Researcher: This site on the DUF6950 domain-containing protein from Georhizobium profundi is rich in arginines, whose charged tips sit on long, partly nonpolar stalks. How does a 79-residue minibinder accommodate such a surface?

The target is MSPPARAGRSAGGSRVASRFEIVSKTVRPLLAEPYAYGTADCFITALAVADALGGTEIAKIYRGRYRTKTGAGRLLRRLGHSSLVTLVDTHFQRCAPAEARVGDIAIVLAEDGEHLAVCAGQAFIVKTERGRRDFPVSTCIAAYRAG

The starting binder is QSMEEKLIELYNEIDVLLEKMGVDSEPIAPALDPIVISFLKQGGKLEVTPEQEEILRKHLTPEQWEKVKKQMEEFAKRQ

A model of the two together, with the target as the first chain:
Amino acid sequence: MSPPARAGRSAGGSRVASRFEIVSKTVRPLLAEPYAYGTADCFITALAVADALGGTEIAKIYRGRYRTKTGAGRLLRRLGHSSLVTLVDTHFQRCAPAEARVGDIAIVLAEDGEHLAVCAGQAFIVKTERGRRDFPVSTCIAAYRAG
Amino acid sequence: QSMEEKLIELYNEIDVLLEKMGVDSEPIAPALDPIVISFLKQGGKLEVTPEQEEILRKHLTPEQWEKVKKQMEEFAKRQ
């Protein structure tokens, strides 16, 4: 992750949080929560970061609507999608994975399937049942502008 | 509450129950998913075909299947 930008103090006593600050403040507590499908998994975590950057409520559409891996797959199919790529395409503008900024999101393909990840600069972070796992850009099958 | 929302909720309750019992829901889904849909559409009437029963028997003990049925009945009462 990039170092945080130095924030200036305005006459009104507030400052604008940098992109790095927003991503860090959003990701850190979500990675610390116990893993839970539909509330604290890779998908909801990445969407929460994108929501924080863009001022949107996309994660809310999916939160609580599945509680297991099987349930996630069932929800995807019932929404008319066979892949996370087509679902995420409906919400975000594509970018090249190599051009992703800190906080942009991507779909990585791992040995156990597709995961939604957050760009941390040098790697793409996925929340897994065993904690944070980092993926190289070479594993990205799609990437998206967040914010 | 729409039928789609009811289906999602009931599927989630059953999936969580199966996980707690150590039962993999993936191989059961081809039998269980149509059973759940029919159950809700028919106002809580449980119908299981011979093909569905065979799949259920391969993956659930009679006691585990009874627990699933009880979960479905309790869900229907809340509707």

Modeller: Every structure and outcome here is computed, not measured. At the start, the binder's first helix lays Ile8, Tyr11, Asn12, Asp15 and Val16 along the target's Arg65 to Thr68 loop and its helical Arg74. Binder residues Ser25 and Glu26 hydrogen-bond to target Thr70, and Asp33, in the binder's second helix, forms a salt bridge with Arg74.

Researcher: What does E4S do, early in the first helix?

Modeller: It underperforms the starting design in silico. Binder Glu4 only grazes target Arg65 and Arg78, yet with serine no reliable pose emerges. Losing a negative charge near those arginines may be the cause.

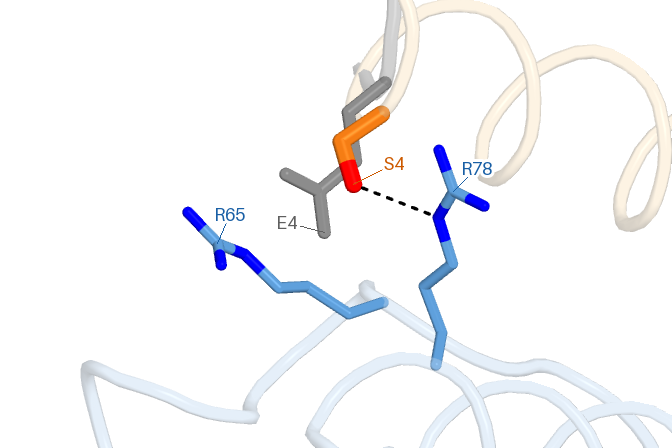
E4S beside target Arg65 and Arg78, with the old side chain gray, the new one orange and target residues blue. Dashes in these pictures mark polar contacts in a single prediction; the text follows the consensus of the predictions, so the two can differ.

Researcher: And Y11F, in the same helix?

Modeller: The modelled interface improves, making this the best design so far. Both rings rest against target Arg74, so the contacts don't explain the gain. Tyrosine's hydroxyl appears dispensable here.

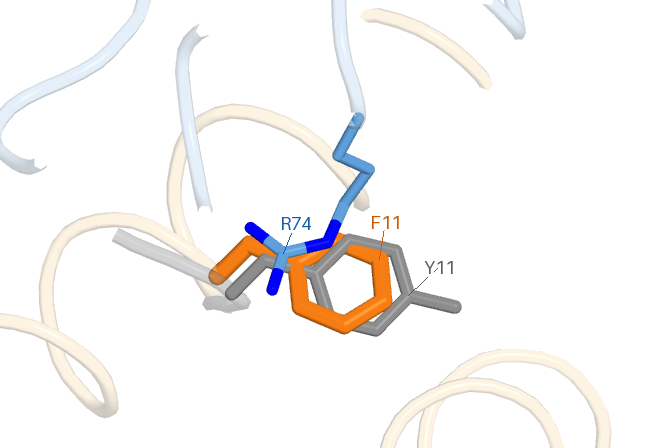
Y11F with target Arg74.

Researcher: With Phe11 kept, what about I55E in the third helix?

Modeller: It underperforms by a wide margin in silico. Neither residue contacts the target steadily, and the hydrogen bonds gained, from binder Asn12 to the target's Arg65 backbone and from the Glu26 backbone to Thr70, don't explain the decline. A charge in place of isoleucine might disturb the binder's own packing.

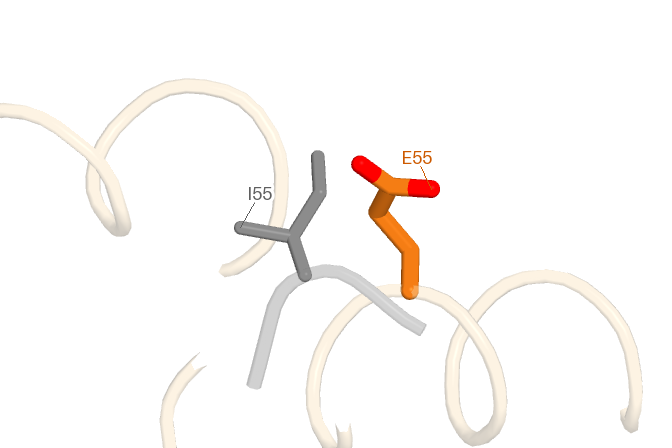
I55E, with no target residue close enough to draw.

Researcher: How does F11L fare?

Modeller: The modelled interface deteriorates sharply. Leucine still lies against target Arg74, while binder Asn12 moves its hydrogen bond from the backbone of target Gly64 to that of Arg65. A flat aromatic ring probably suits arginine's planar tip better than a branched aliphatic group does.

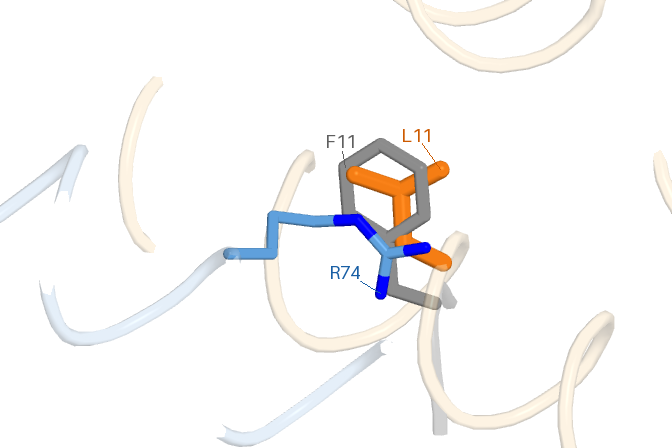
F11L next to target Arg74.

Researcher: What about D24N, in the loop after the first helix?

Modeller: This replacement outperforms the best design so far in silico and is carried forward. Neither side chain has a lasting target contact, so the benefit is unexplained. An effect on the loop that holds binder Ser25 is one possibility.

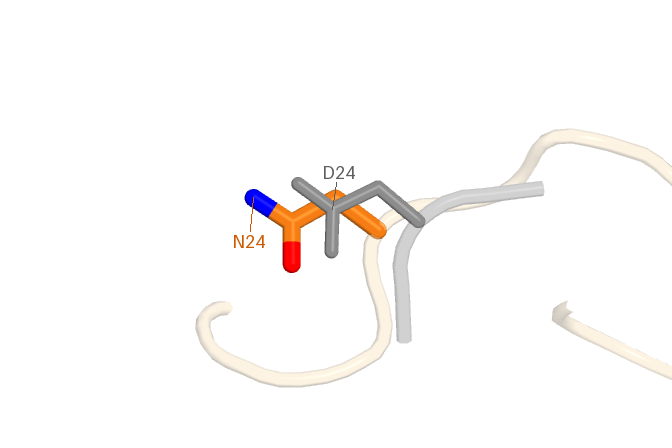
D24N, with no target residue near enough to show.

Researcher: On that background, what does D15V do in the first helix?

Modeller: The modelled interface deteriorates. Binder Asp15 sits against target Thr68, hydrogen-bonds to it and forms a salt bridge with Arg74. Valine can make neither polar bond, and it merely brushes Arg78 in a different pose.

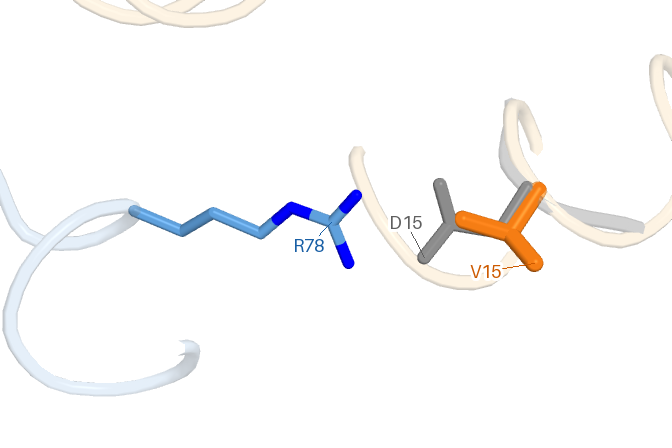
D15V with target Arg78, the old binder overlaid on the new pose.

Researcher: And L7V, nearer the start of that helix?

Modeller: It underperforms in silico. Both residues only skim target Arg78, so contacts offer little explanation. Valine is shorter and less favorable in helices, which may matter to the binder's fold.

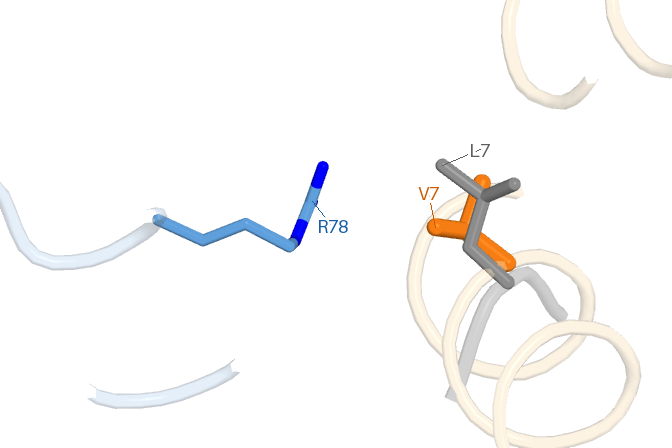
L7V near target Arg78.

Researcher: What happens with D15L?

Modeller: The modelled interface deteriorates badly. The pose changes, and leucine settles against target Arg78 in place of aspartate's bonds to Thr68 and Arg74. As with valine, a nonpolar contact seems a poor substitute for a carboxylate that engages two partners.

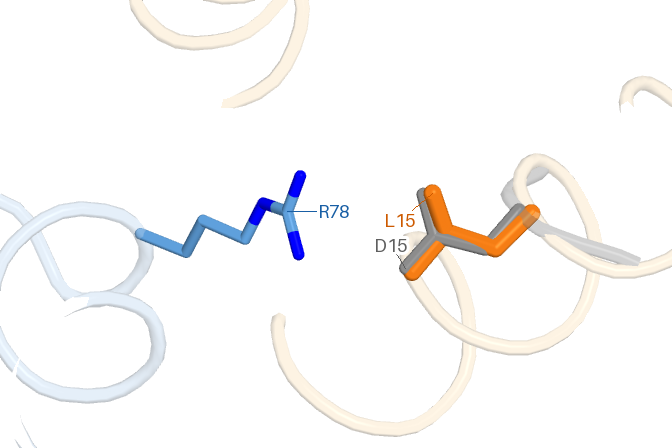
D15L with target Arg78, the old binder overlaid on the new pose.

Researcher: How does F11L behave now that Asn24 is present?

Modeller: Again it underperforms heavily in silico. Leucine keeps the contact with target Arg74, but binder Asp33 loses a salt bridge to target Arg77. The same result on two backgrounds strengthens the case for a ring.

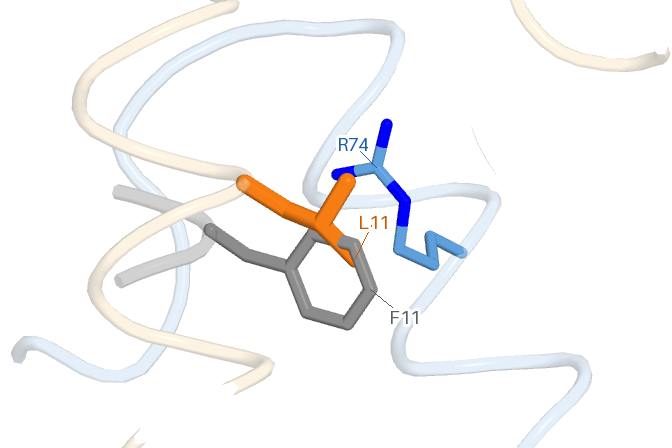
F11L on the Asn24 background, with target Arg74.

Researcher: In the second helix, what comes of D33L?

Modeller: A large deterioration of the modelled interface. Binder Asp33 lies against target Arg74 and pairs with both it and Arg77, whereas uncharged leucine just grazes Arg78. Binder Ser25 also lets go of Thr70. New contacts from binder Glu19 to Thr68 and Glu26 to Arg77 apparently cannot compensate.

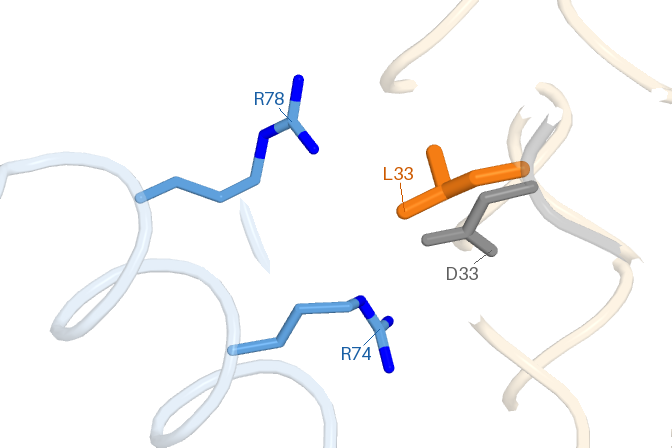
D33L with target Arg74 and Arg78, the old binder overlaid on the new pose.

Researcher: Back in the first helix, what about E4H?

Modeller: In silico it underperforms severely. In the best design so far, Glu4 forms a salt bridge with target Arg78, while histidine hardly reaches Arg65. Binder Phe11 slides from Arg74 to Arg78, and Ser25 loses its hydrogen bond to Thr70. Together with the serine result, this suggests that the negative charge helps position the helix.

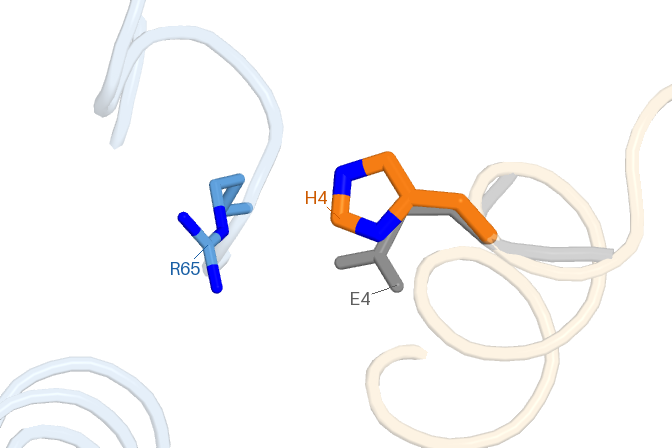
E4H with target Arg65, the old binder overlaid on the new pose.

Researcher: And E19D, toward the other end of that helix?

Modeller: The modelled interface deteriorates steeply. Both acids make only glancing contact with target Thr68, so the contacts leave this unexplained. Aspartate keeps the charge, but its shorter reach or weaker helix preference could be responsible.

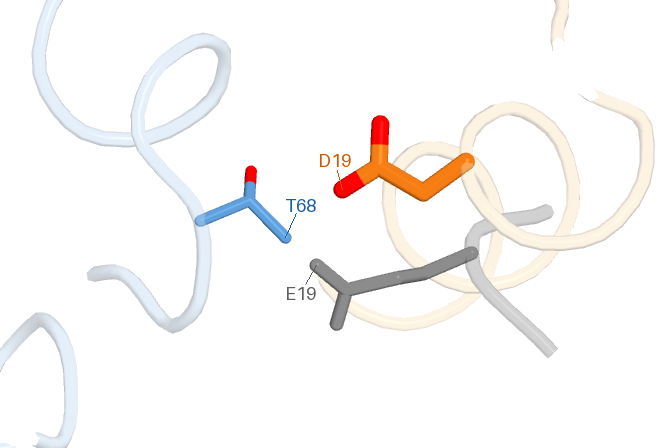
E19D near target Thr68.

Researcher: What does N12Y do, midway along that helix?

Modeller: It underperforms in silico. Binder Asn12 hydrogen-bonds to the target's Gly64 backbone and nestles against Tyr66 and Arg67. Tyrosine leans on Arg65 instead, and the pose shifts: binder Ile8 gains target Tyr62 and Leu79, but Phe11 leaves Arg74. A small amide probably fits this target loop better than a bulky ring.

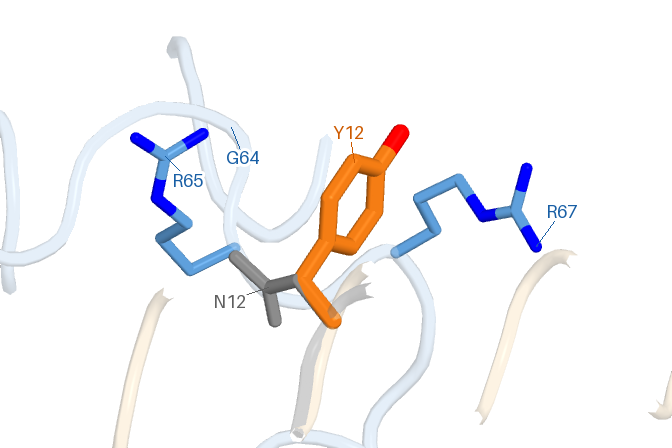
N12Y with target Gly64, Arg65 and Arg67, the old binder overlaid on the new pose.

Researcher: How about E26F, at the start of the second helix?

Modeller: Here the modelled interface deteriorates greatly. Binder Glu26 rests on target Thr70, while phenylalanine lies against Gly73 and Arg77. Binder Phe11 loses Arg74 and Asp15 no longer sits snugly on Thr68, so the ring seems to find its new partners at the expense of the existing fit.

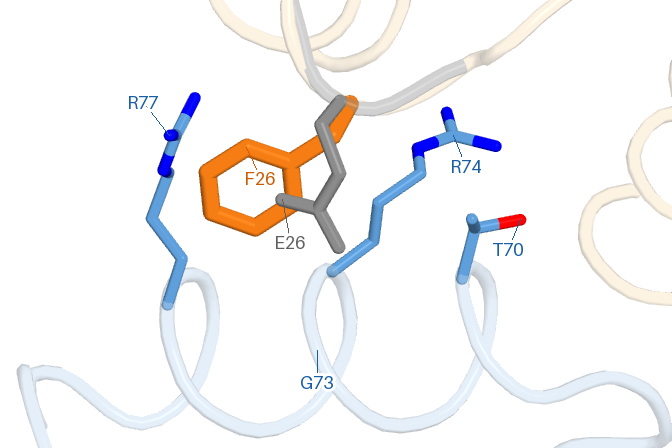
E26F with target Thr70, Gly73, Arg74 and Arg77, the old binder overlaid on the new pose.

Researcher: What is the result of I8D, in the first helix?

Modeller: The modelled interface improves, and Asp8 joins Phe11 and Asn24 in the best design so far. Isoleucine simply lies against target Arg65. Aspartate keeps that contact and adds salt bridges to Arg65 and Arg78, which likely accounts for the gain.

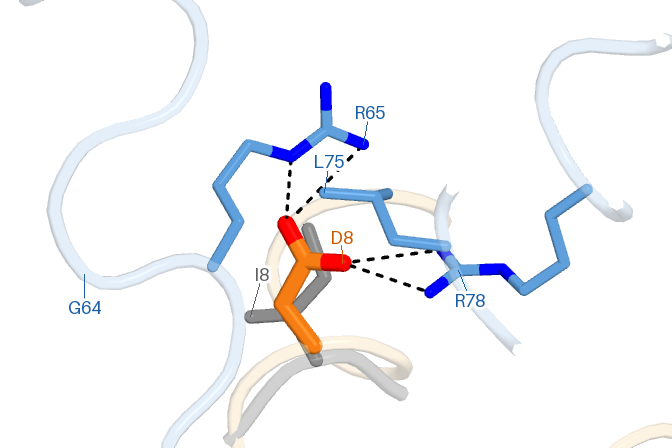
I8D with target Gly64, Arg65, Leu75 and Arg78.

Researcher: With Asp8 in place, what does D15Y do?

Modeller: It underperforms drastically in silico. Tyrosine spreads over target Thr70, Gly71 and Arg74, but gives up the Thr68 hydrogen bond and the Arg74 salt bridge. Binder Asp33 loses its bridge to Arg74 too. Like valine and leucine, tyrosine lacks the carboxylate this position appears to need.

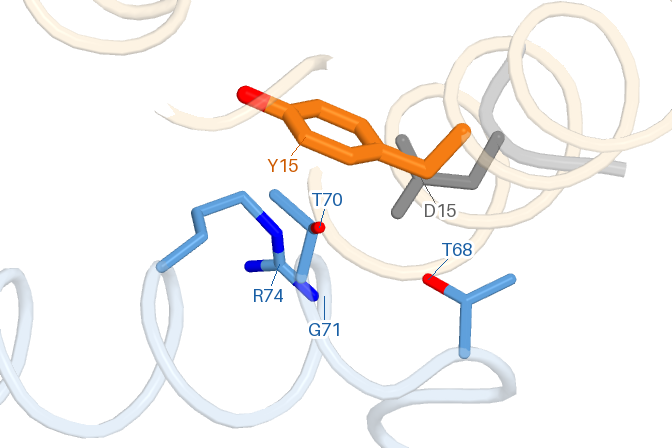
D15Y with target Thr68, Thr70, Gly71 and Arg74.

Researcher: And I37E, further along the second helix?

Modeller: The modelled interface is essentially unchanged, so Ile37 stays. Isoleucine has no persistent target contact, and glutamate only brushes target Arg78. An extra acid seems to offer little without a well-placed partner.

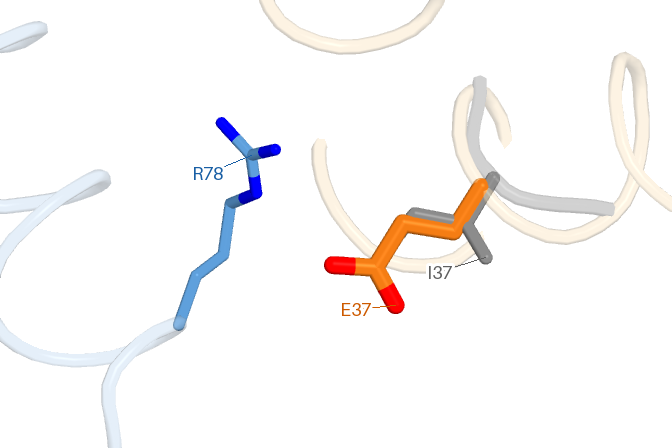
I37E near target Arg78.

Researcher: What about D33Q?

Modeller: The modelled interface deteriorates considerably. Glutamine still lies against target Arg74 but cannot form the salt bridge, and binder Ser25 loses its close fit with Thr70. Since leucine also fares poorly, charge is probably what counts here, and polarity alone is not enough.

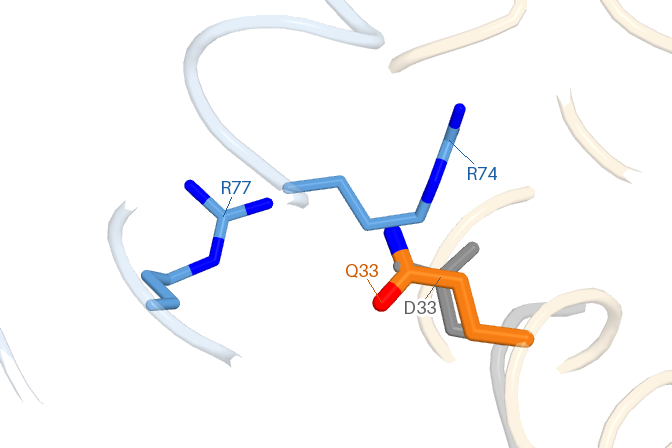
D33Q with target Arg74 and Arg77.

Researcher: And E26H?

Modeller: It underperforms in silico, by a lot. In the best design so far, Glu26 both touches target Thr70 and hydrogen-bonds to it, while histidine scarcely reaches it. Binder Asp15 also loses its hydrogen bond to Thr68. Neither ring tried here seems able to meet Thr70 as the flexible glutamate does.

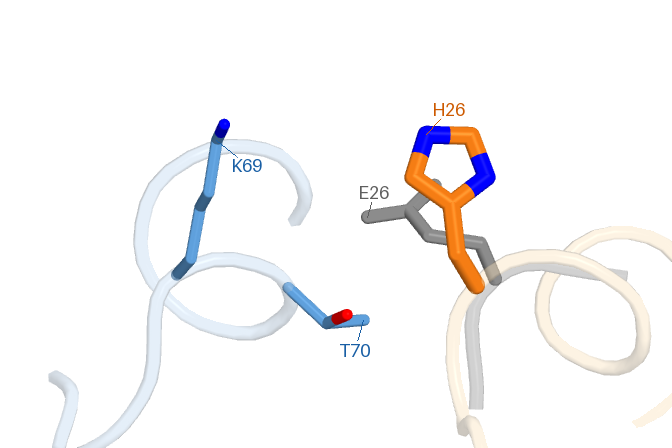
E26H with target Lys69 and Thr70.

Researcher: Which design is best overall?

Modeller: The one carrying I8D, Y11F and D24N. It far outperforms the start in silico, and its interface is predicted with confidence.

Its sequence is QSMEEKLDELFNEIDVLLEKMGVNSEPIAPALDPIVISFLKQGGKLEVTPEQEEILRKHLTPEQWEKVKKQMEEFAKRQ

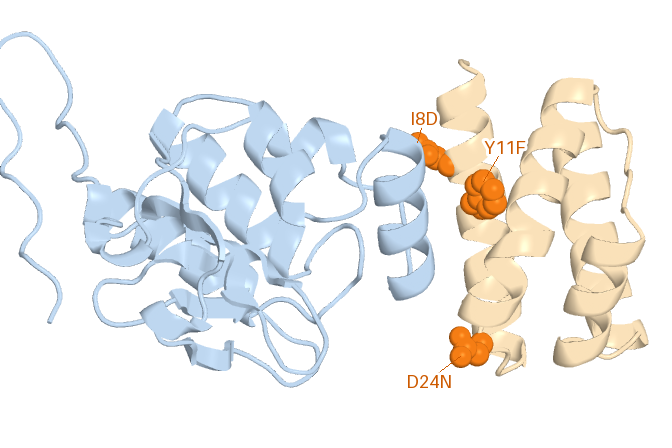
The final complex, with the target pale blue, the binder pale orange and side chains that differ from the start as orange spheres.

Researcher: So what does this target want from a binder?

Modeller: The predictions favor acids placed where they can pair with the target's arginines: binder Glu4 and Asp8 for Arg65 and Arg78, and Asp15 and Asp33 for Arg74, with Asp15 also bonding to Thr68. They favor an aromatic ring at position 11 against Arg74, phenylalanine over tyrosine, and a compact asparagine at 12 for the target's loop backbone. Binder Ser25 and Glu26 supply hydrogen bonds to Thr70, and Val16 rests on Arg67, though Ser25 and Val16 are never varied.

The predictions argue against uncharged residues at 4, 15 and 33, leucine at 11, and rings at 12 or 26. Positions with little or no target contact matter as well, with Leu7, Glu19, Asn24 and Ile55 preferred over the alternatives tried. Negative charge is expected to help where it meets an arginine directly, so avoid adding it indiscriminately.